# Mutating a nanobody against phosphopantetheine adenylyltransferase

The target is a phosphopantetheine adenylyltransferase sequence from Gammaproteobacteria: MSTKAIYPGTFDPITNGHIDIVTRAASMFDKVVLAIAASPSKKPMFSLDERIALAEQATAHLVNVEVIGFQ

The starting binder is a 121-residue nanobody: EVQLVESGGRLVRTGGSLRLSCAASGDTSSIYNIGWFRQAPGKEREVVAEINTRDGRTWHADFVKGRFTISRDNAKNTVYLQMNSLKPEDTAVYYCAAITLEGLNLDYDHWGQGTQVTVSS

Structure prediction before any mutation:
Amino acid sequence: MSTKAIYPGTFDPITNGHIDIVTRAASMFDKVVLAIAASPSKKPMFSLDERIALAEQATAHLVNVEVIGFQ
Amino acid sequence: EVQLVESGGRLVRTGGSLRLSCAASGDTSSIYNIGWFRQAPGKEREVVAEINTRDGRTWHADFVKGRFTISRDNAKNTVYLQMNSLKPEDTAVYYCAAITLEGLNLDYDHWGQGTQVTVSS
Repeated sequence: MSTKAIYPGTFDPITNGHIDIVTRAASMFDKVVLAIAASPSKKPMFSLDERIALAEQATAHLVNVEVIGFQ
Repeated sequence: EVQLVESGGRLVRTGGSLRLSCAASGDTSSIYNIGWFRQAPGKEREVVAEINTRDGRTWHADFVKGRFTISRDNAKNTVYLQMNSLKPEDTAVYYCAAITLEGLNLDYDHWGQGTQVTVSS
């Protein structure tokens, strides 16, 4: 049975504290999804695409982590 | 609910030292991470240091490495930021913030009101 965790957030941008949480999750689950919210009401510093790219770079060493955007 | 209160900000001279405190109250067992952030006038808020409140692991921004140290005292539900070798560019409002396990997301959603640090020449 495959196990999966989904972690939503704004991640504007992802921090080392976030990466630590995701790294621990990656050791516990077959798949981890970082779901990055558009969050227009929070007026994020970085665009959704930028936040996705930064999160992908920050988690590239974790083979079972996927980053997606959502509204 | 979690409440955070910063204290310790004041005026200090360049080269001086200061310790900030972040006192947590309420449902403190739900806290997973605490971070120190700062915002200078006209600048974006930036992360200074973070601590995992479960195992004590810490991270510091490159611009403060060797000068600032985050630490905790679990007995008092308090996280500290020891600031040494202060420079005028460290002048900012300093905030502590928390990630909780009760949140539906990994955001820093719990913020204190801030404490002003001013470093004079």

The site takes in a target strand and loop running from Y7 to T15, the helix that follows from N16 to R24, and, further along, K42 and M45. The nanobody's CDR2 faces the helix, CDR1 meets target I21, and CDR3 lies along the strand and loop, reaching K42. Numbering is sequential along each chain, not by an antibody scheme. Every structure and effect described here is computed, not measured.

1. With E50L/L106W/D107Q, the predicted association with the target deteriorates sharply. In the starting binder, E50 hydrogen-bonds to target T15 and the G17 backbone, L106 lies against Y7, F11 and I21, and D107 hydrogen-bonds to T10 and pairs with K42. The mutant cannot be placed reliably on the target, and the three mutations cannot be judged separately.

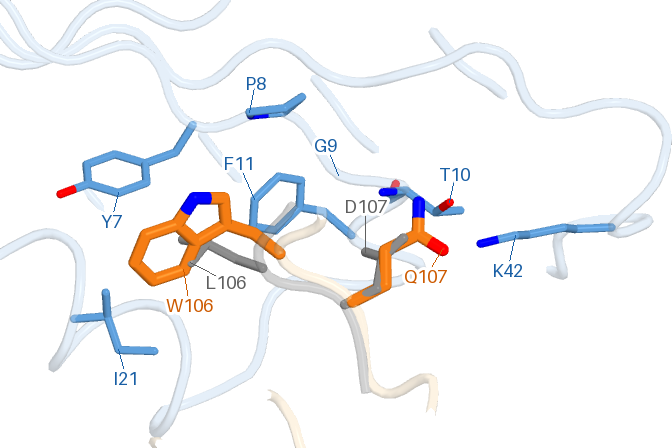
L106W and D107Q overlaid on the starting pose near target Y7, P8, G9, T10 and K42, with old side chains gray, new ones orange and target residues blue. In every panel, a dashed line is a polar contact in that particular model; a bond that most other predictions lack is treated as absent in the text.

2. N33M/E50N/Y108T is predicted to make the binder far less potent than the running best, still the start. Binder N33 and Y108 only graze the target, so the loss of E50's charged hydrogen-bond acceptor is the natural suspect. There is no dependable model of the mutant complex to check that against.

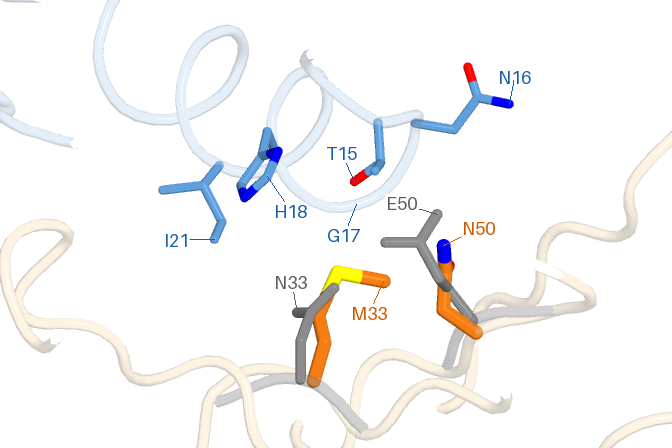
E50N and N33M overlaid on the starting pose beside target T15, N16, G17, H18 and I21.

3. E50S alone has a clear predicted consequence for complex formation: a large loss. The binding mode becomes uncertain, but the original geometry suggests a reason. Binder E50 reaches target T15 and G17 at the start of the helix, where exposed backbone amides generally welcome a carboxylate. Serine is neutral and probably too short to stand in.

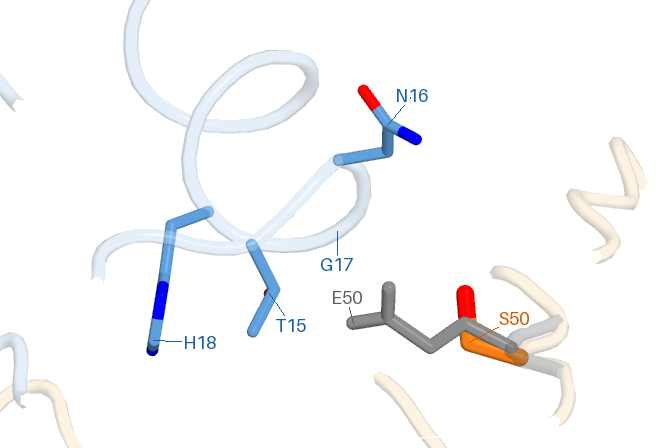
E50S overlaid on the starting pose beside target T15, N16, G17 and H18.

4. The D107L mutant's modelled grip is far looser than before, and it finds no convincing pose. Binder D107 hydrogen-bonds to both the backbone and side chain of target T10 and forms a salt bridge with K42. A leucine side chain can do none of this, which suggests that this spot needs polar complementarity.

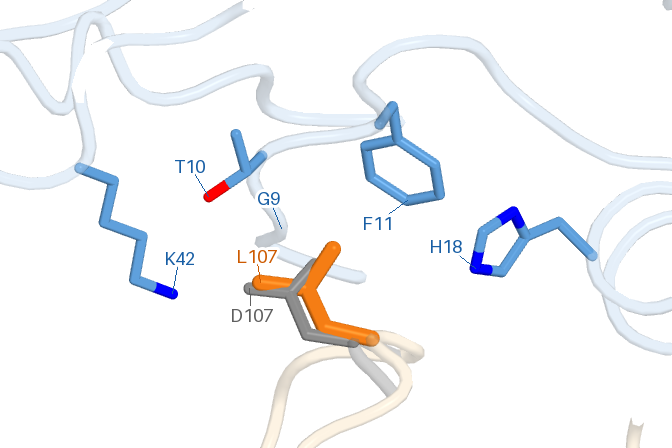
D107L overlaid on the starting pose among target G9, T10, F11, H18 and K42.

5. With I99P, the computed association weakens, though less severely. Binder I99, in CDR3, rests against target I21. Proline may give up that hydrophobic contact or distort the CDR3 backbone, but the mutant's placement is too uncertain to tell which.

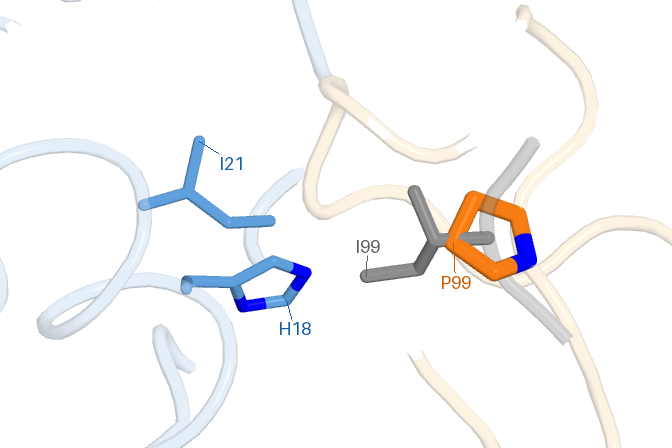
I99P overlaid on the starting pose next to target H18 and I21.

6. D55S/N105T/D109K is expected to leave the binder much less potent. Binder D55 and D109 form salt bridges with target R24 and K42 respectively, while N105 touches P8. No trustworthy complex emerges, but removing both acids and putting a lysine near target K42 plausibly spoils the charge match.

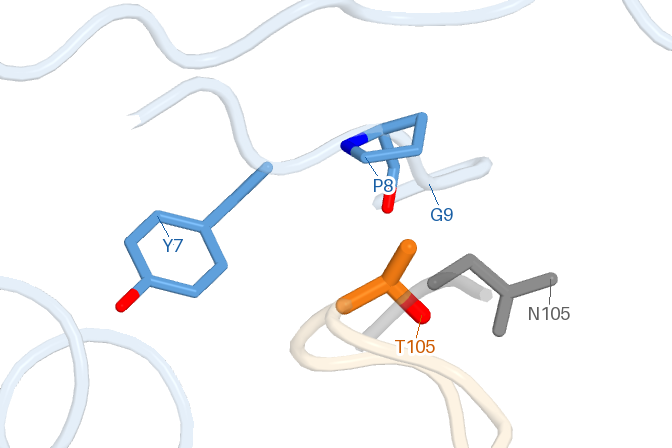
N105T overlaid on the starting pose along target Y7, P8 and G9.

7. For R57K, the predicted effect on complex formation is a gain, and this mutant becomes the running best. Binder R57, in CDR2, pairs with target D20 but sits close to the positive R24. Lysine keeps the salt bridge and, in this model, avoids that close approach. Binder V47 also settles against target T15, and Y108 against H18. Reduced repulsion and better packing may both contribute.

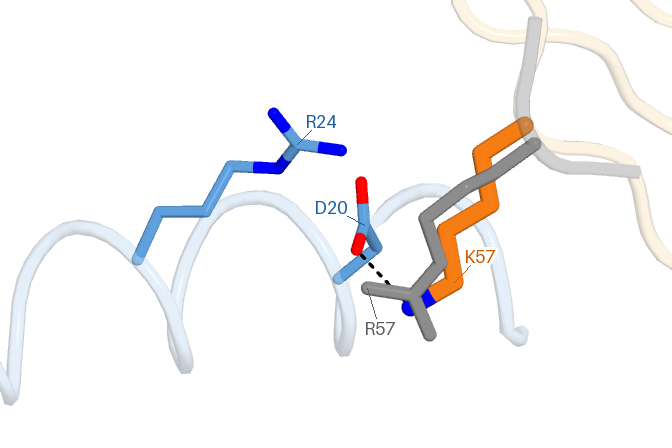
R57K with target D20 and R24.

8. The W59N/N105F/Y108S mutant's predicted hold is far weaker than that of the running best. Binder W59, N105 and Y108 lie against target N16, P8 and H18 respectively. Trading two aromatic rings for small polar groups could cost considerable packing, but without a reliable pose or single mutants the blame cannot be assigned.

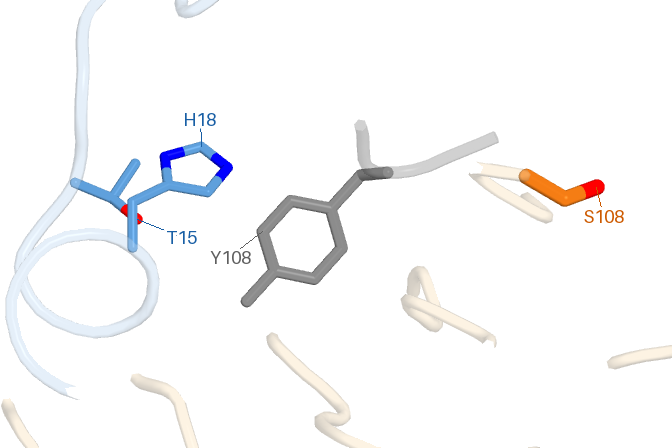
Y108S overlaid on the running best's pose beside target T15 and H18.

9. With N33Y/E102D/D109S, the modelled association improves, and all three mutations are carried forward. Where binder N33 only brushes the helix, Y33 covers target G17, D20 and I21 and hydrogen-bonds to D20. Binder residue 102 makes no steady contact either way, and S109 gives up the salt bridge to target K42. Elsewhere, binder I99 gains packing against target I21, while D107 loses part of its contact with T10. The CDR1 tyrosine is a plausible source of the gain, though no mutant isolates it.

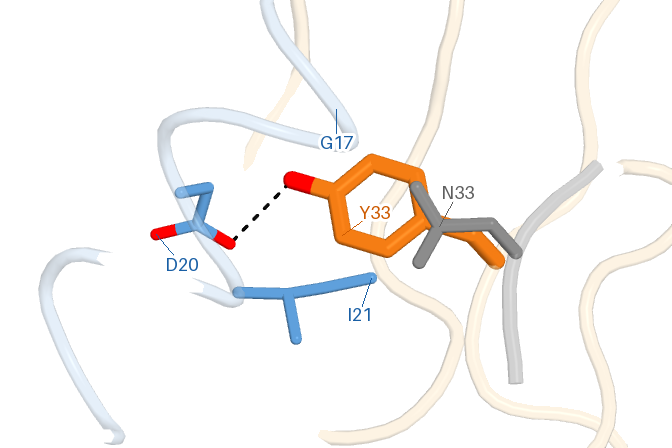
N33Y with target G17, D20 and I21.

10. Y33N/L106W/D107L is predicted to render the binder far less potent, with no well-defined complex. It removes the tyrosine from the target helix, puts a bulkier ring where binder L106 fits against target Y7, F11 and I21, and takes away the acid facing T10 and K42. D107L is already damaging alone, so this says little about tryptophan at 106.

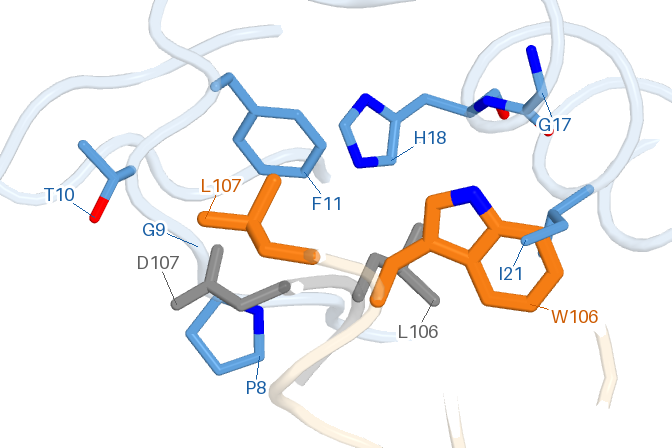
L106W and D107L overlaid on the running best's pose near target P8, G9, T10, F11, H18 and I21.

11. For E50S/D107I/Y108I, the computed result is a large loss in complex formation. In the running best, E50 bonds to target T15 and the backbone of N16 and G17, D107 engages T10 and K42, and Y108 leans on H18. The mutant's contacts cannot be trusted, but the loss agrees with those seen on replacing either acid alone.

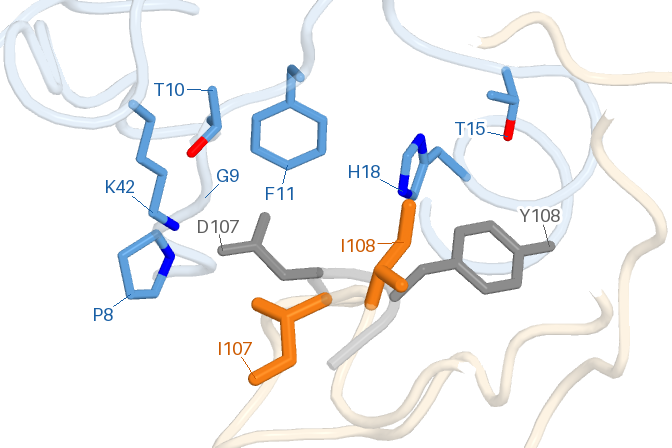
D107I and Y108I overlaid on the running best's pose near target G9, T10, T15, H18 and K42.

12. The E50I mutant's predicted grip is much looser. Here the nanobody adopts a different pose, with its I50 against target F46 and L54, away from the start of the helix. Isoleucine finds hydrophobic company, but that apparently does not make up for the glutamate's hydrogen bonds, which may help set the binder's orientation.

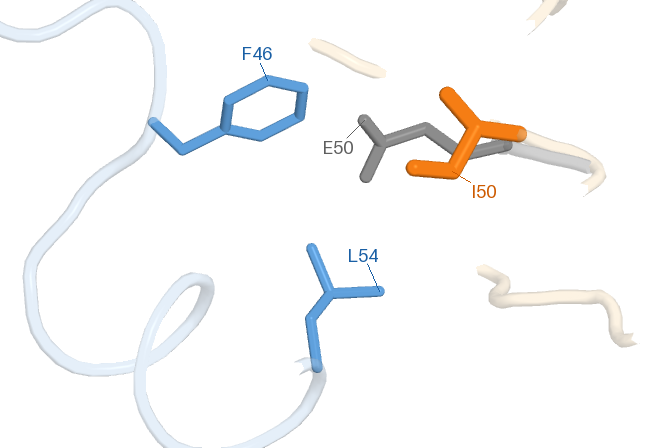
E50I with target F46 and L54, the previous binder overlaid on the new pose.

13. With Y32V/W59D/L104Y, the modelled association deteriorates. Binder V32 scarcely reaches target I21, against which Y32 packs, and residue 104 stays marginal near target P8. Binder D59 still contacts target N16 and adds a hydrogen bond to it, but E50 loses its bond to the N16 backbone. The new polar contact seems not to repay the lost packing and the disturbance at E50.

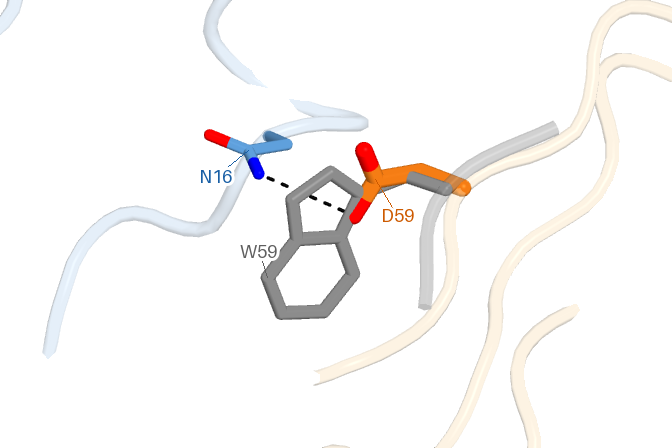
W59D with target N16.

14. E50Y/W59T/N105S is expected to make the binder far less potent. It replaces the glutamate at the start of the target helix with a bulky neutral ring and shrinks the side chains facing target N16 and P8. The pose is unresolved, but the outcome matches every other replacement of binder E50 so far.

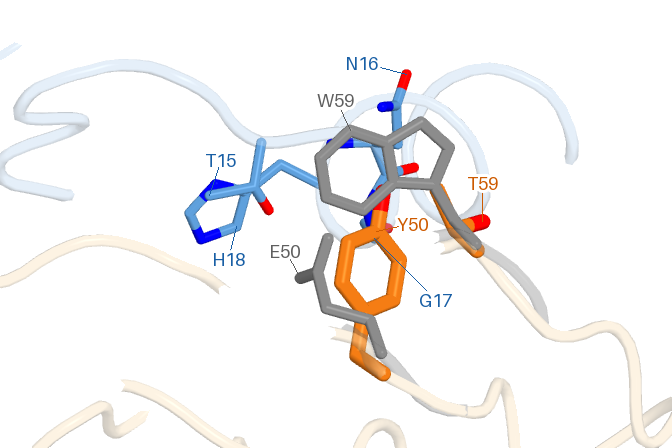
E50Y and W59T overlaid on the running best's pose beside target T15, N16, G17 and H18.

15. For T58A/N105F/S109D, the predicted consequence is a gain in complex formation, making this the running best. Binder N105 touches only target P8, whereas F105 spreads over P8, G9, A37 and F70, a largely nonpolar patch suited to a ring. Binder D109 restores the salt bridge to target K42, and residue 58 has no steady contact before or after.

    The neighbours adjust too. Binder R45 meets target M45, L106 gains a backbone hydrogen bond to Y7 while losing contacts with F11 and H18, D107 bonds to the F11 backbone, and N52 releases D20. The ring and the salt bridge may both help, but their shares are unknown. N105F also appears in mutant 8, so it does not guarantee a gain.

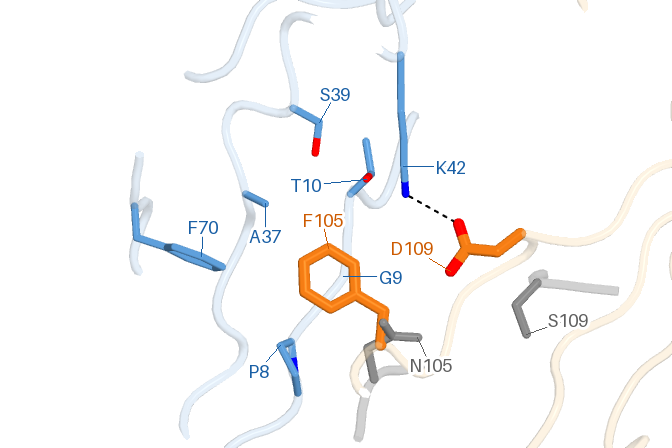
N105F and S109D with target P8, G9, T10, A37, S39, K42 and F70.

16. The L106F mutant's computed grip is about as tight as before, and the running best keeps its leucine. Both residues pack against target Y7 and use their backbone to hydrogen-bond to Y7 and P8. That reliance on the main chain may explain why the swap is tolerated.

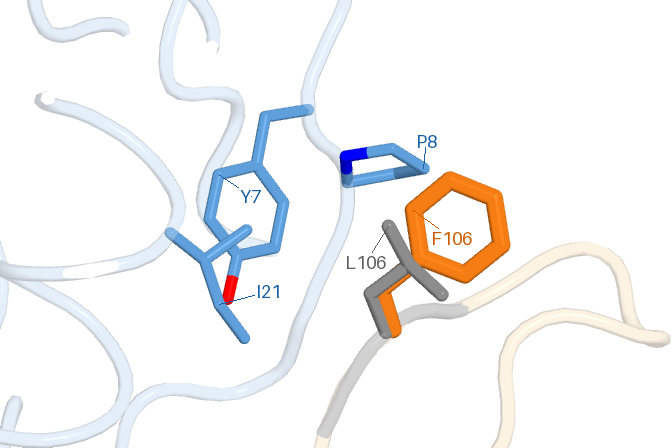
L106F with target Y7, P8 and I21.

17. With K57D/L104K/D107R, the predicted association falls off steeply, and no credible pose remains. Binder K57 pairs with target D20, which an aspartate would be expected to repel. Binder D107 now hydrogen-bonds to target H18 and the backbone of T10 and F11, a niche that probably suits a long cation poorly. Binder L104 only skims target P8, so the two charge reversals are the likelier causes.

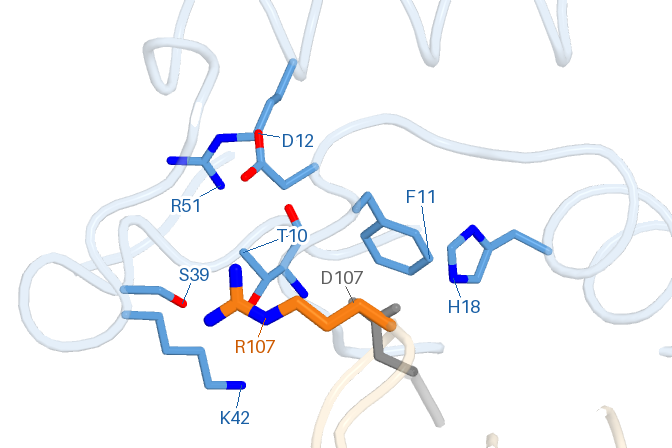
D107R overlaid on the running best's pose near target T10, F11, D12, H18 and K42.

The best design overall is mutant 15, which carries N33Y/R57K/T58A/E102D/N105F relative to the start. It has a confidently modelled interface and is predicted to bind far better than the starting nanobody.

Its sequence is: EVQLVESGGRLVRTGGSLRLSCAASGDTSSIYYIGWFRQAPGKEREVVAEINTRDGKAWHADFVKGRFTISRDNAKNTVYLQMNSLKPEDTAVYYCAAITLDGLFLDYDHWGQGTQVTVSS

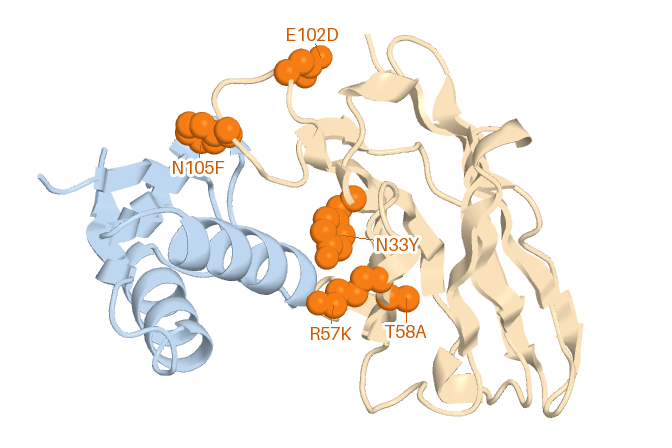
The whole final complex, with the target pale blue, the binder pale orange and the side chains that differ from the start as orange spheres.

The predictions favor, above all, two acidic anchors on the binder: E50 against target T15, N16 and G17, and D107 against T10, F11 and H18. Every mutant that replaces either fares far worse, including the single mutants. Around them, the favored design matches the target's charges, with binder D55 facing R24, K57 facing D20 and D109 facing K42. Lysine is preferred to arginine at 57, although it too lies near target R24 in the final model, so relief of repulsion is an uncertain explanation. The acid at 109 looks less critical, since one improved mutant lacks it.

The predictions also favor aromatic and hydrophobic cover: binder Y32, Y33 and I99 around target I21, W59 on N16 and D20, Y108 on H18, and F105 on the patch formed by P8, A37 and F70. Most of that evidence comes from combined mutations. Binder position 106 accepts leucine or phenylalanine with its backbone bonds intact. The changes to avoid are replacing either anchor, putting proline at 99 and, less certainly, reversing the paired charges or trimming the aromatics that lie along the target helix.